Student: The target is the effector-associated constant component EACC1, from Streptomyces.

Target sequence: MDVKLFIEKESGEDSRDVIELADDLKAELGHSCEGEIDLLFEEAQPGTAPGKGPMAMAGALLVRLGESEGPVGLLRSLFSWLARTDRAVEISVNGVEMKLTRSTPEQQERIVQAVLERIAAGS

Starting minibinder: SASLEAARQLIIQFLAASRSKESKKEKDKKQKAYRKAFEKQFADLSLKDKKKVTDFAALIRKMLEKSKLSKLADELFDALDKEKKEVDAALAQ

A model of the two together, with the target as the first chain:
């Protein structure tokens, strides 16, 4: 199962800053995820994410979860990273995106259930 | 600076074109265009900004070394590794 993570660029950041954040996130996720985690380079389309640096963005990761691997470990590490960095990440599962930020335990539970539902819907 | 970021963006665009779902012909055309634009932009950079670009390229290459992305940009990275050695030597004077 493929999960895409897009780190939202903040004002004043350059490509080096975003690449370093992606590397930091990859290291955090690597503790909880047995699948492969790769840098994802995508060409930005005009009007998709104007002004904040969606053009050929380097702040993206592709996580390939194993067949028996659920998303809970990935999400727990992502929540920890978001709490530590106070950043925003878009998660894409089965082509459906949601924006994640620092969240309460109640919000985290709702996010986990939403992700599980989207995975079930794509099977 | 704007010139520095433009150079780094061209490296990223080159890498993004390598992974595109487009035909090999379209990917090669985009990569050649981005490579040419990068070379022009890089030549005009100050020595200090050239170092920032070559360090940036080295960081990306290190991050990709365990990846199945394989050899997508080996020629560009090999060229930039060579440039990094020259730039580092020039700055050490």
């Amino acid at each position: 199962m493929d999960v895409k993570l897009f780190i939202e660029k903040e004002s004043g950041e350059d490509s080096r800053d975003v690449i370093e954040l992606a590397d930091d996130l990859k290291a955090e996720l690597g503790h909880s995820c047995e699948g492969e985690i790769d840098l994802l380079f995508e060409e930005a389309q005009p009007g998709t994410a104007p002004g904040k640096g969606p053009m050929a963005m380097a702040g993206a990761l592709l996580v390939r979860l194993g067949e028996s691997e659920g998303p809970v470990g990935l999400l727990r590490s992502l929540f920890s990273w978001l709490a530590r960095t106070d950043r925003a990440v878009e998660i894409s599962v089965n082509g459906v995106e949601m924006k994640l930020t620092r969240s309460t335990p109640e919000q985290q539970e709702r996010i986990v259930q939403a992700v599980l539902e989207r995975i079930a819907a794509g099977s | 600076s704007a010139s520095l970021e433009a150079a780094r963006q061209l490296i990223i665009q080159f890498l993004a074109a390598s992974r595109s779902k487009e035909s090999k012909k379209e990917k090669d055309k985009k990569q050649k265009a981005y490579r040419k634009a990068f070379e022009k932009q890089f030549a005009d950079l100050s020595l200090k900004d050239k170092k920032k670009v070559t360090d940036f390229a080295a960081l990306i290459r290190k991050m990709l070394e365990k990846s199945k992305l394989s050899k997508l940009a080996d020629e560009l990275f090999d060229a930039l590794d060579k440039e990094k050695k020259e730039v580092d030597a020039a700055l050490a004077q």

Tutor: Every structure and effect on binding here comes from computation, not experiment.

Student: In the first trial, does the binder substitution Arg8→Tyr impair binding?

Tutor: No, it improves predicted binding and becomes the parent. Arg8, on helix 1, forms a salt bridge with target Asp14. Tyrosine gives that up but lies against target Asp14, Ser15 and Arg16, so broader coverage seems to outweigh the charge pair.

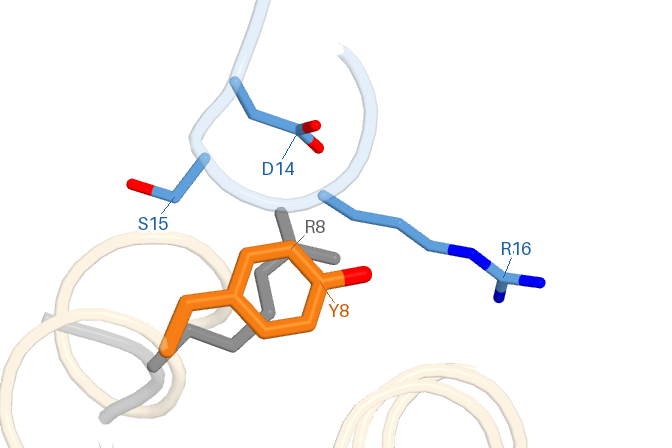
Arg8→Tyr beside target Asp14, Ser15 and Arg16, with the old side chain gray, the new one orange and target residues blue. Each close-up shows one of several predicted models, with close polar atoms joined by dashes; only those that persist from model to model count as bonds in the text.

Student: Is Tyr8→Glu a gain, a loss or neutral?

Tutor: A large predicted loss, with no reliable placement of the binder. Glutamate removes the ring and would bring negative charge near target Asp14, both plausible costs.

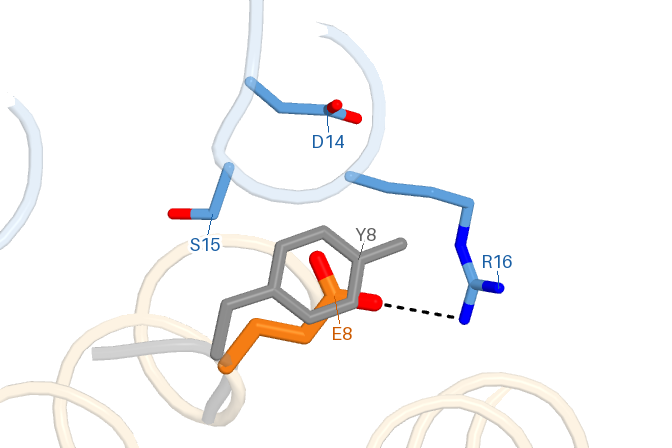
Tyr8→Glu with target Asp14, Ser15 and Arg16.

Student: Should I expect Tyr8→Ala, Ala16→Leu and Phe56→Asn to boost binding?

Tutor: No, expect a steep decline, with no dependable pose. The binder loses Tyr8's ring and that of Phe56, which reaches from helix 3 to target Arg16 and Ile19. Leucine also adds bulk where Ala16 meets target Phe41 and Glu42. Any of these could contribute.

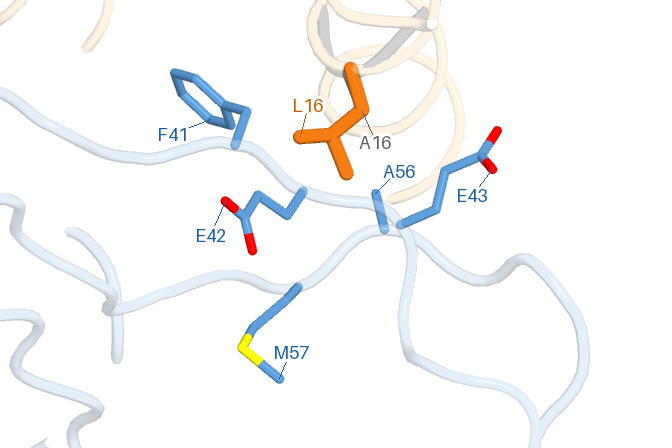
Ala16→Leu laid onto the parent's pose, with target Phe41, Glu42, Glu43, Ala56 and Met57.

Student: How would Gln13→Val, Phe56→Tyr and Leu64→Val change the interaction?

Tutor: They are predicted to weaken it greatly. Val13 drops glutamine's contact with target Ala56, and binder Ile12 loses target Phe41 and Ala56. Tyr56 and Val64 keep their predecessors' partners, so the trouble may lie along helix 1, though no substitution is isolated.

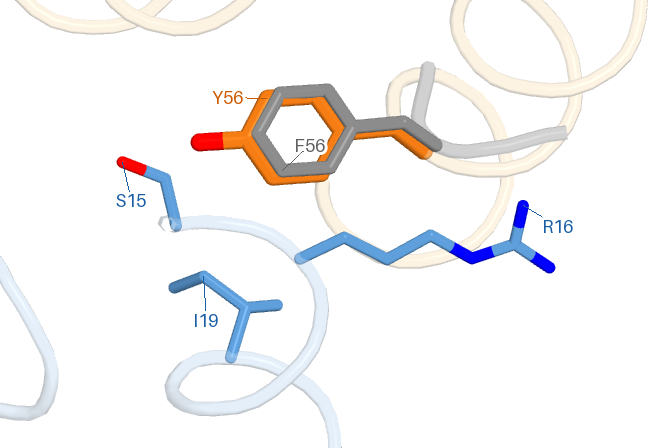
Phe56→Tyr with target Ser15, Arg16 and Ile19.

Student: Does Ile12→Leu impair binding?

Tutor: No, predicted binding is about the same, and the parent stays. Leucine loses target Ala56 but keeps target Phe41, which apparently accepts either hydrophobic shape.

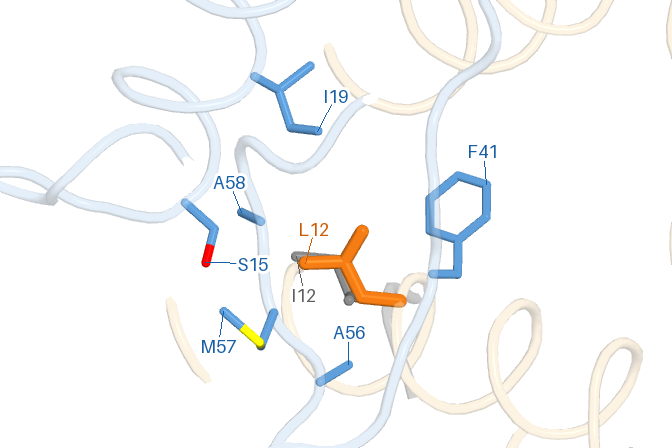
Ile12→Leu with target Ser15, Ile19, Phe41, Ala56, Met57 and Ala58.

Student: How would you label Leu4→Asn together with Ile12→Leu?

Tutor: A predicted gain, and both enter the parent. Leu12 now meets target Ala58 as well as Phe41. Leu4 only grazes target Asp14, and Asn4 has no persistent partner. Since Leu12 alone is neutral, Asn4 or the pairing seems responsible, though the contacts don't show how.

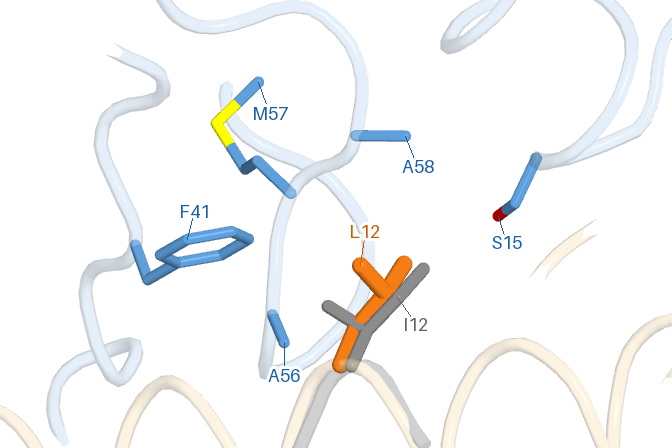
Ile12→Leu with target Ser15, Phe41, Ala56, Met57 and Ala58.

Student: Should I expect a boost from Leu59→Met, Ile60→Met and Lys68→Arg?

Tutor: No, expect a decline. The methionines keep helix 3's contacts, and Met59 adds target Ile19. But in the binder's loop, Arg68 loses lysine's salt bridge to target Glu36 despite keeping its charge, and Leu12 loses target Ala58. Either loss may matter.

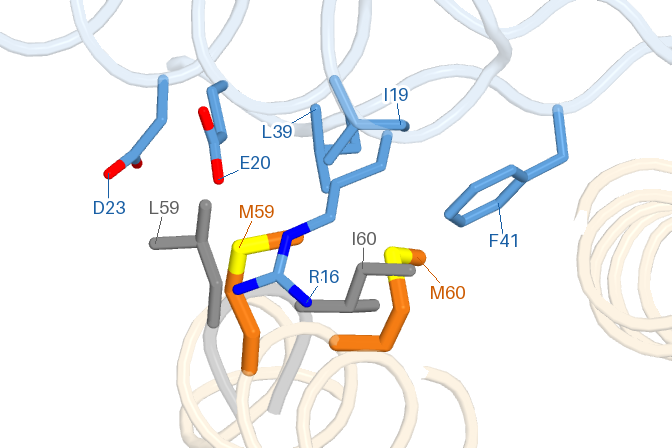
Ile60→Met and Leu59→Met with target Arg16, Ile19, Glu20, Asp23, Leu39 and Phe41.

Student: What would Glu5→Asp and Gln13→Tyr do to the interaction?

Tutor: They would weaken it sharply in the prediction, leaving the pose uncertain. Glu5 hydrogen-bonds to target Ser15, including its backbone, and the shorter aspartate may not reach. Tyrosine also puts a bulky ring where Gln13 meets target Met55.

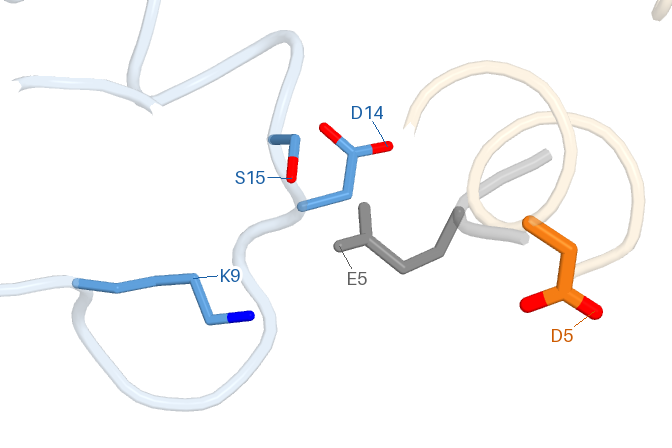
Glu5→Asp laid onto the parent's pose, with target Lys9, Asp14 and Ser15.

Student: Do Leu12→Ile and Met63→Leu impair binding?

Tutor: Yes, predicted binding is badly impaired. Ile12 keeps target Phe41 and trades Ala58 for Ala56. On helix 3, Leu63 keeps target Asp23 and Leu39 but loses methionine's contacts with Ile19 and Ala22 and a backbone hydrogen bond involving Lys26. Methionine's reach probably matters, though it isn't tested alone.

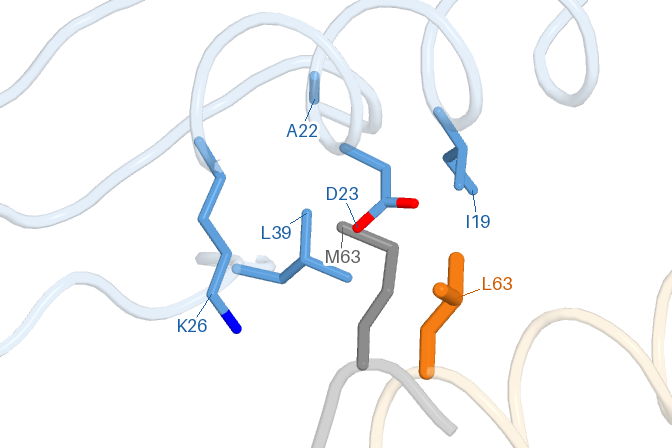
Met63→Leu with target Ile19, Ala22, Asp23, Lys26 and Leu39.

Student: Gain, loss or neutral for Glu5→Arg with Phe56→Leu?

Tutor: A large predicted loss, without a trustworthy pose. Arginine might seem to suit target Asp14, but it cannot accept hydrogen bonds from target Ser15 as glutamate can. Leucine also removes the ring lying against target Ser15, Arg16 and Ile19.

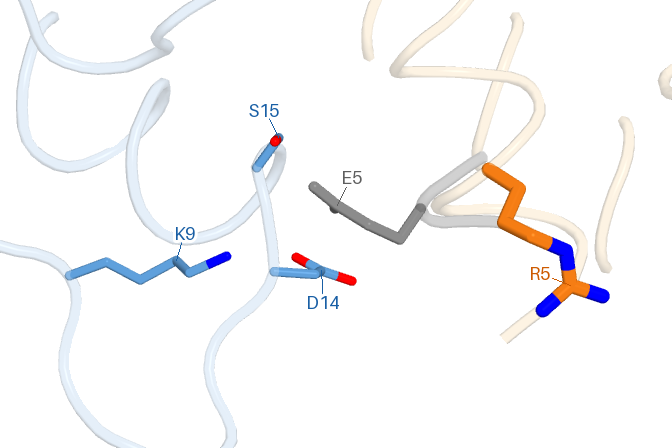
Glu5→Arg laid onto the parent's pose, with target Lys9, Asp14 and Ser15.

Student: Should I expect Glu5→Lys and Ala16→Lys to help?

Tutor: No, expect much weaker binding, with no settled pose. Both lysines would lie near target acids, Asp14 and Glu42 or Glu43. Yet Glu5's hydrogen bonding may be worth more than charge matching, and Lys16 may crowd target Phe41.

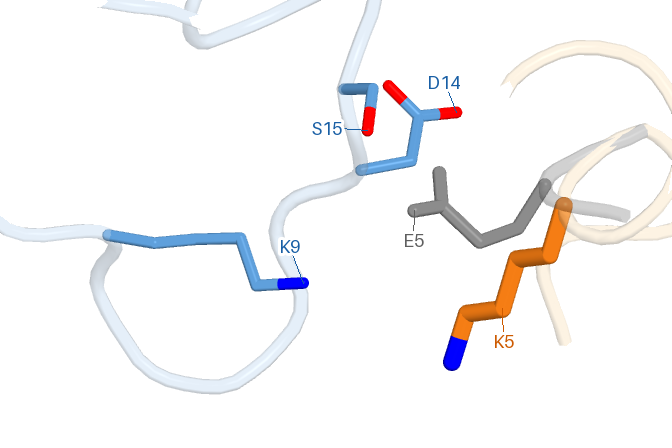
Glu5→Lys laid onto the parent's pose, with target Lys9, Asp14 and Ser15.

Student: How would Leu12→Lys, Arg19→Tyr and Leu69→Lys affect the interaction?

Tutor: They are predicted to weaken it greatly. Lys12 adds hydrogen bonds to target Ser15 and the Met55 backbone, and Tyr19 reaches target Phe41. However, Lys69 loses leucine's faint contacts, and binder Leu64 and Leu72 both leave target Phe41. Placing Lys12's charge beside that ring may also be costly.

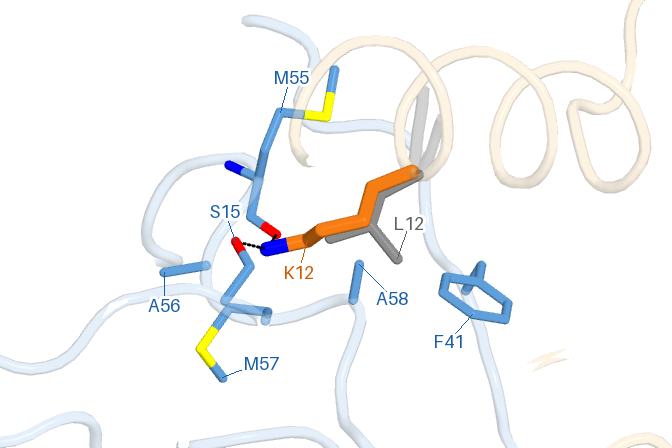
Leu12→Lys with target Ser15, Phe41, Met55, Ala56, Met57 and Ala58.

Student: Do Gln13→His, Arg19→Gln and Leu69→Gln impair binding?

Tutor: No, they improve predicted binding, and all join the parent. Where Gln13 touches target Met55, His13 also meets Ala56 and hydrogen-bonds to Glu43 and the Pro54 backbone. Gln19 removes a positive charge near target Arg64 and bonds to the backbone of target Leu39 and Phe41. Gln69 replaces a glancing contact with a bond to that same Leu39 backbone. Amides suit a strand's exposed backbone, but the credit cannot be divided.

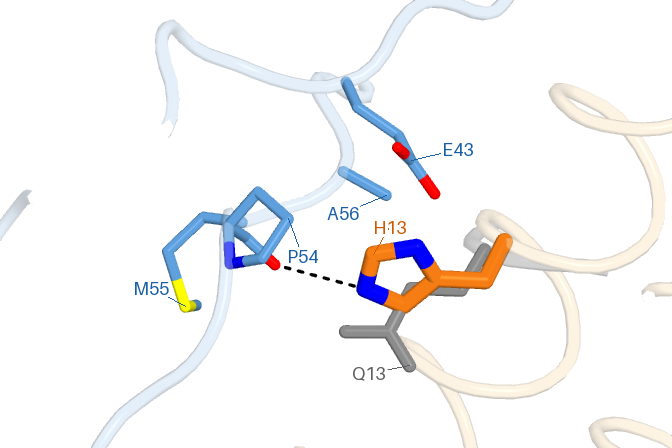
Gln13→His with target Glu43, Pro54, Met55 and Ala56.

Student: What label fits Tyr8→Gln with Phe56→Glu?

Tutor: A large predicted loss. Both rings over target Ser15 and Arg16 are gone. Gln8 only brushes Ser15, while Glu56 loses target Ile19 and sits near the like-charged target Asp14. Binder Glu5's hydrogen bonds vanish too, suggesting this whole patch loosens.

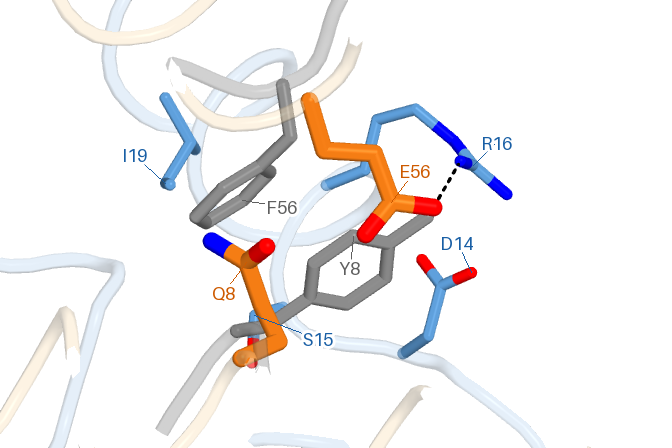
Phe56→Glu and Tyr8→Gln with target Asp14, Ser15, Arg16 and Ile19.

Student: Should I expect Leu12→Asn to boost binding?

Tutor: No, expect a steep decline. Asparagine bonds to the backbone of target Glu42 and touches Met57, but abandons Phe41 and Ala58. Binder His13 also loses its bond to target Glu43. This lone substitution suggests that a hydrogen bond cannot replace hydrophobic packing here.

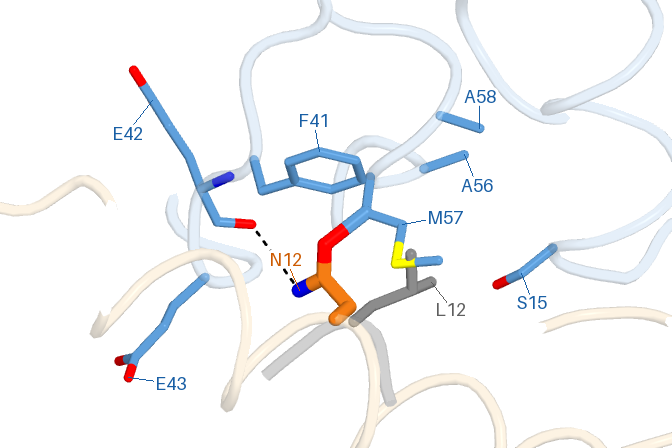
Leu12→Asn with target Ser15, Phe41, Glu42, Glu43, Ala56, Met57 and Ala58.

Student: How would Tyr8→Gln, Gln19→Met and Leu64→Lys change things?

Tutor: Predicted binding would weaken greatly. Gln8 only skims target Ser15 and Arg16. Met19 still touches target Phe41 but lacks the amide that bonds to the strand, and Lys64 makes only faint contact where leucine rests against target Leu39. Each could contribute.

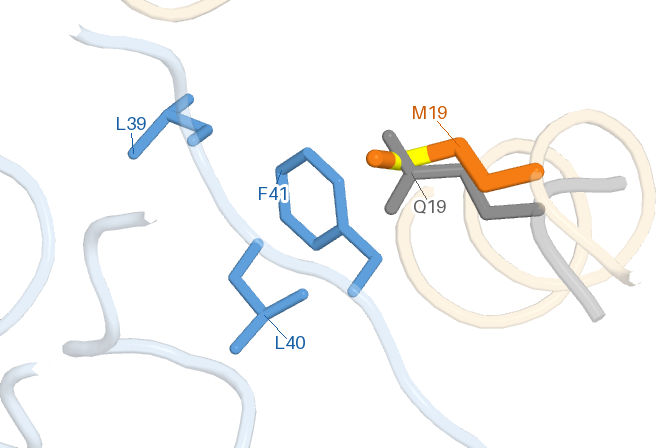
Gln19→Met with target Leu39, Leu40 and Phe41.

Student: Do Leu12→Asn and Ala16→Arg impair binding?

Tutor: Yes, predicted binding is impaired. Asn12 again trades target Phe41 and Ala58 for Met57, while the binder's new Arg16 keeps target Phe41 but loses Glu42. The drop is milder than with Asn12 alone, so arginine may partly compensate, though the contacts don't explain it.

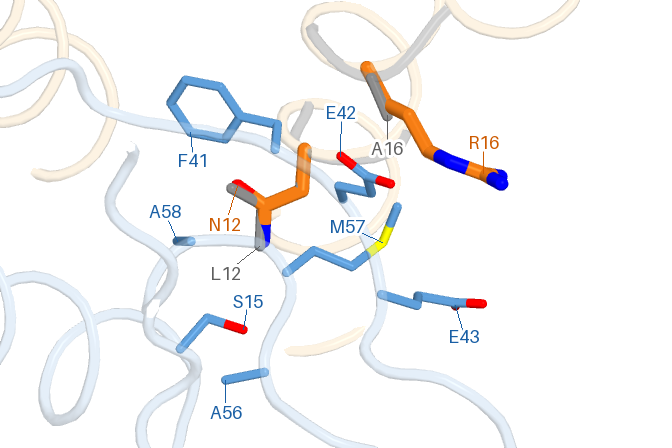
Ala16→Arg and Leu12→Asn with target Ser15, Phe41, Glu42, Glu43, Ala56, Met57 and Ala58.

Student: Is His13→Arg with Ser67→Lys a gain, a loss or neutral?

Tutor: A predicted loss. Arg13 keeps the bond to target Pro54's backbone but loses Glu43, Met55 and Ala56. Lys67, on helix 3, swaps serine's hydrogen bond to target Lys26 for salt bridges with Glu36 and Asp38. Those apparently don't repay the lost contacts.

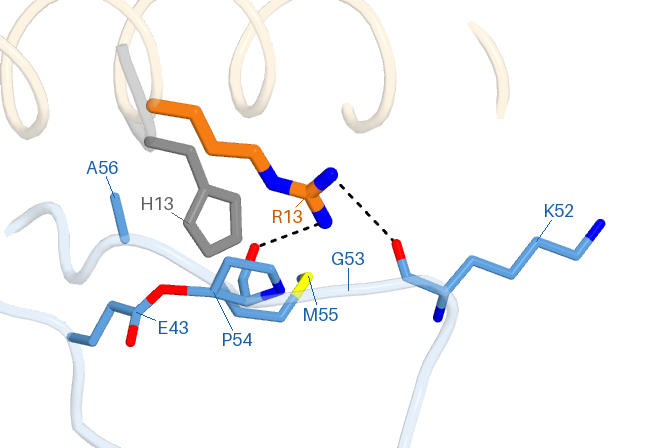
His13→Arg with target Glu43, Lys52, Gly53, Pro54, Met55 and Ala56.

Student: Should I expect a boost from Leu12→Ser and Ala16→Phe?

Tutor: No, expect a large decline. Small, polar Ser12 hardly reaches target Phe41, and Phe16 gains no partners beyond alanine's. Binder His13 also loses its hydrogen bonds. The result fits a need for hydrophobic bulk at position 12, though phenylalanine may share the blame.

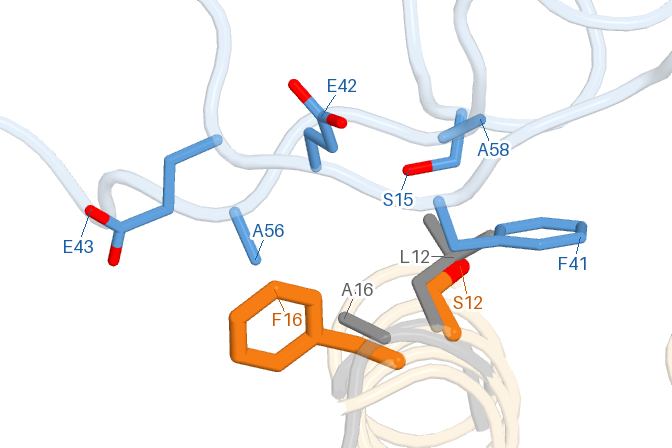
Ala16→Phe and Leu12→Ser with target Ser15, Phe41, Glu42, Glu43, Ala56 and Ala58.

Student: Which design is best overall?

Tutor: The one carrying Leu4→Asn, Arg8→Tyr, Ile12→Leu, Gln13→His, Arg19→Gln and Leu69→Gln. It has a confidently modelled interface and far better predicted binding than the start.

Final sequence: SASNEAAYQLILHFLAASQSKESKKEKDKKQKAYRKAFEKQFADLSLKDKKKVTDFAALIRKMLEKSKQSKLADELFDALDKEKKEVDAALAQ

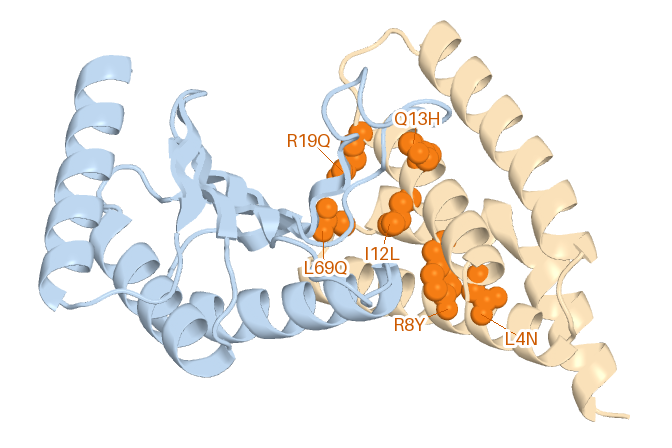
The final complex, with the target pale blue, the binder pale orange and side chains that differ from the start as orange spheres.

Student: What does this target want from a binder?

Tutor: The predictions favor a hydrophobic center around target Phe41, with leucine or possibly isoleucine at binder position 12, supported by Leu15, Ala16, Ile60 and Leu72. Along target Asp14 to Ile19, they favor rings at binder positions 8 and 56, with Glu5 bonding to target Ser15. Binder Met63 spans target Ile19, Asp23 and Leu39.

Around that center, they favor hydrogen-bonding side chains: histidine at binder position 13 for target Glu43 and Pro54, and glutamines at 19 and 69 for the strand backbone.

They disfavor polar residues at binder position 12, removing either ring, and trading established contacts for apparent charge matches. The evidence is firmest at positions 8 and 12, since the others change only in combination or not at all.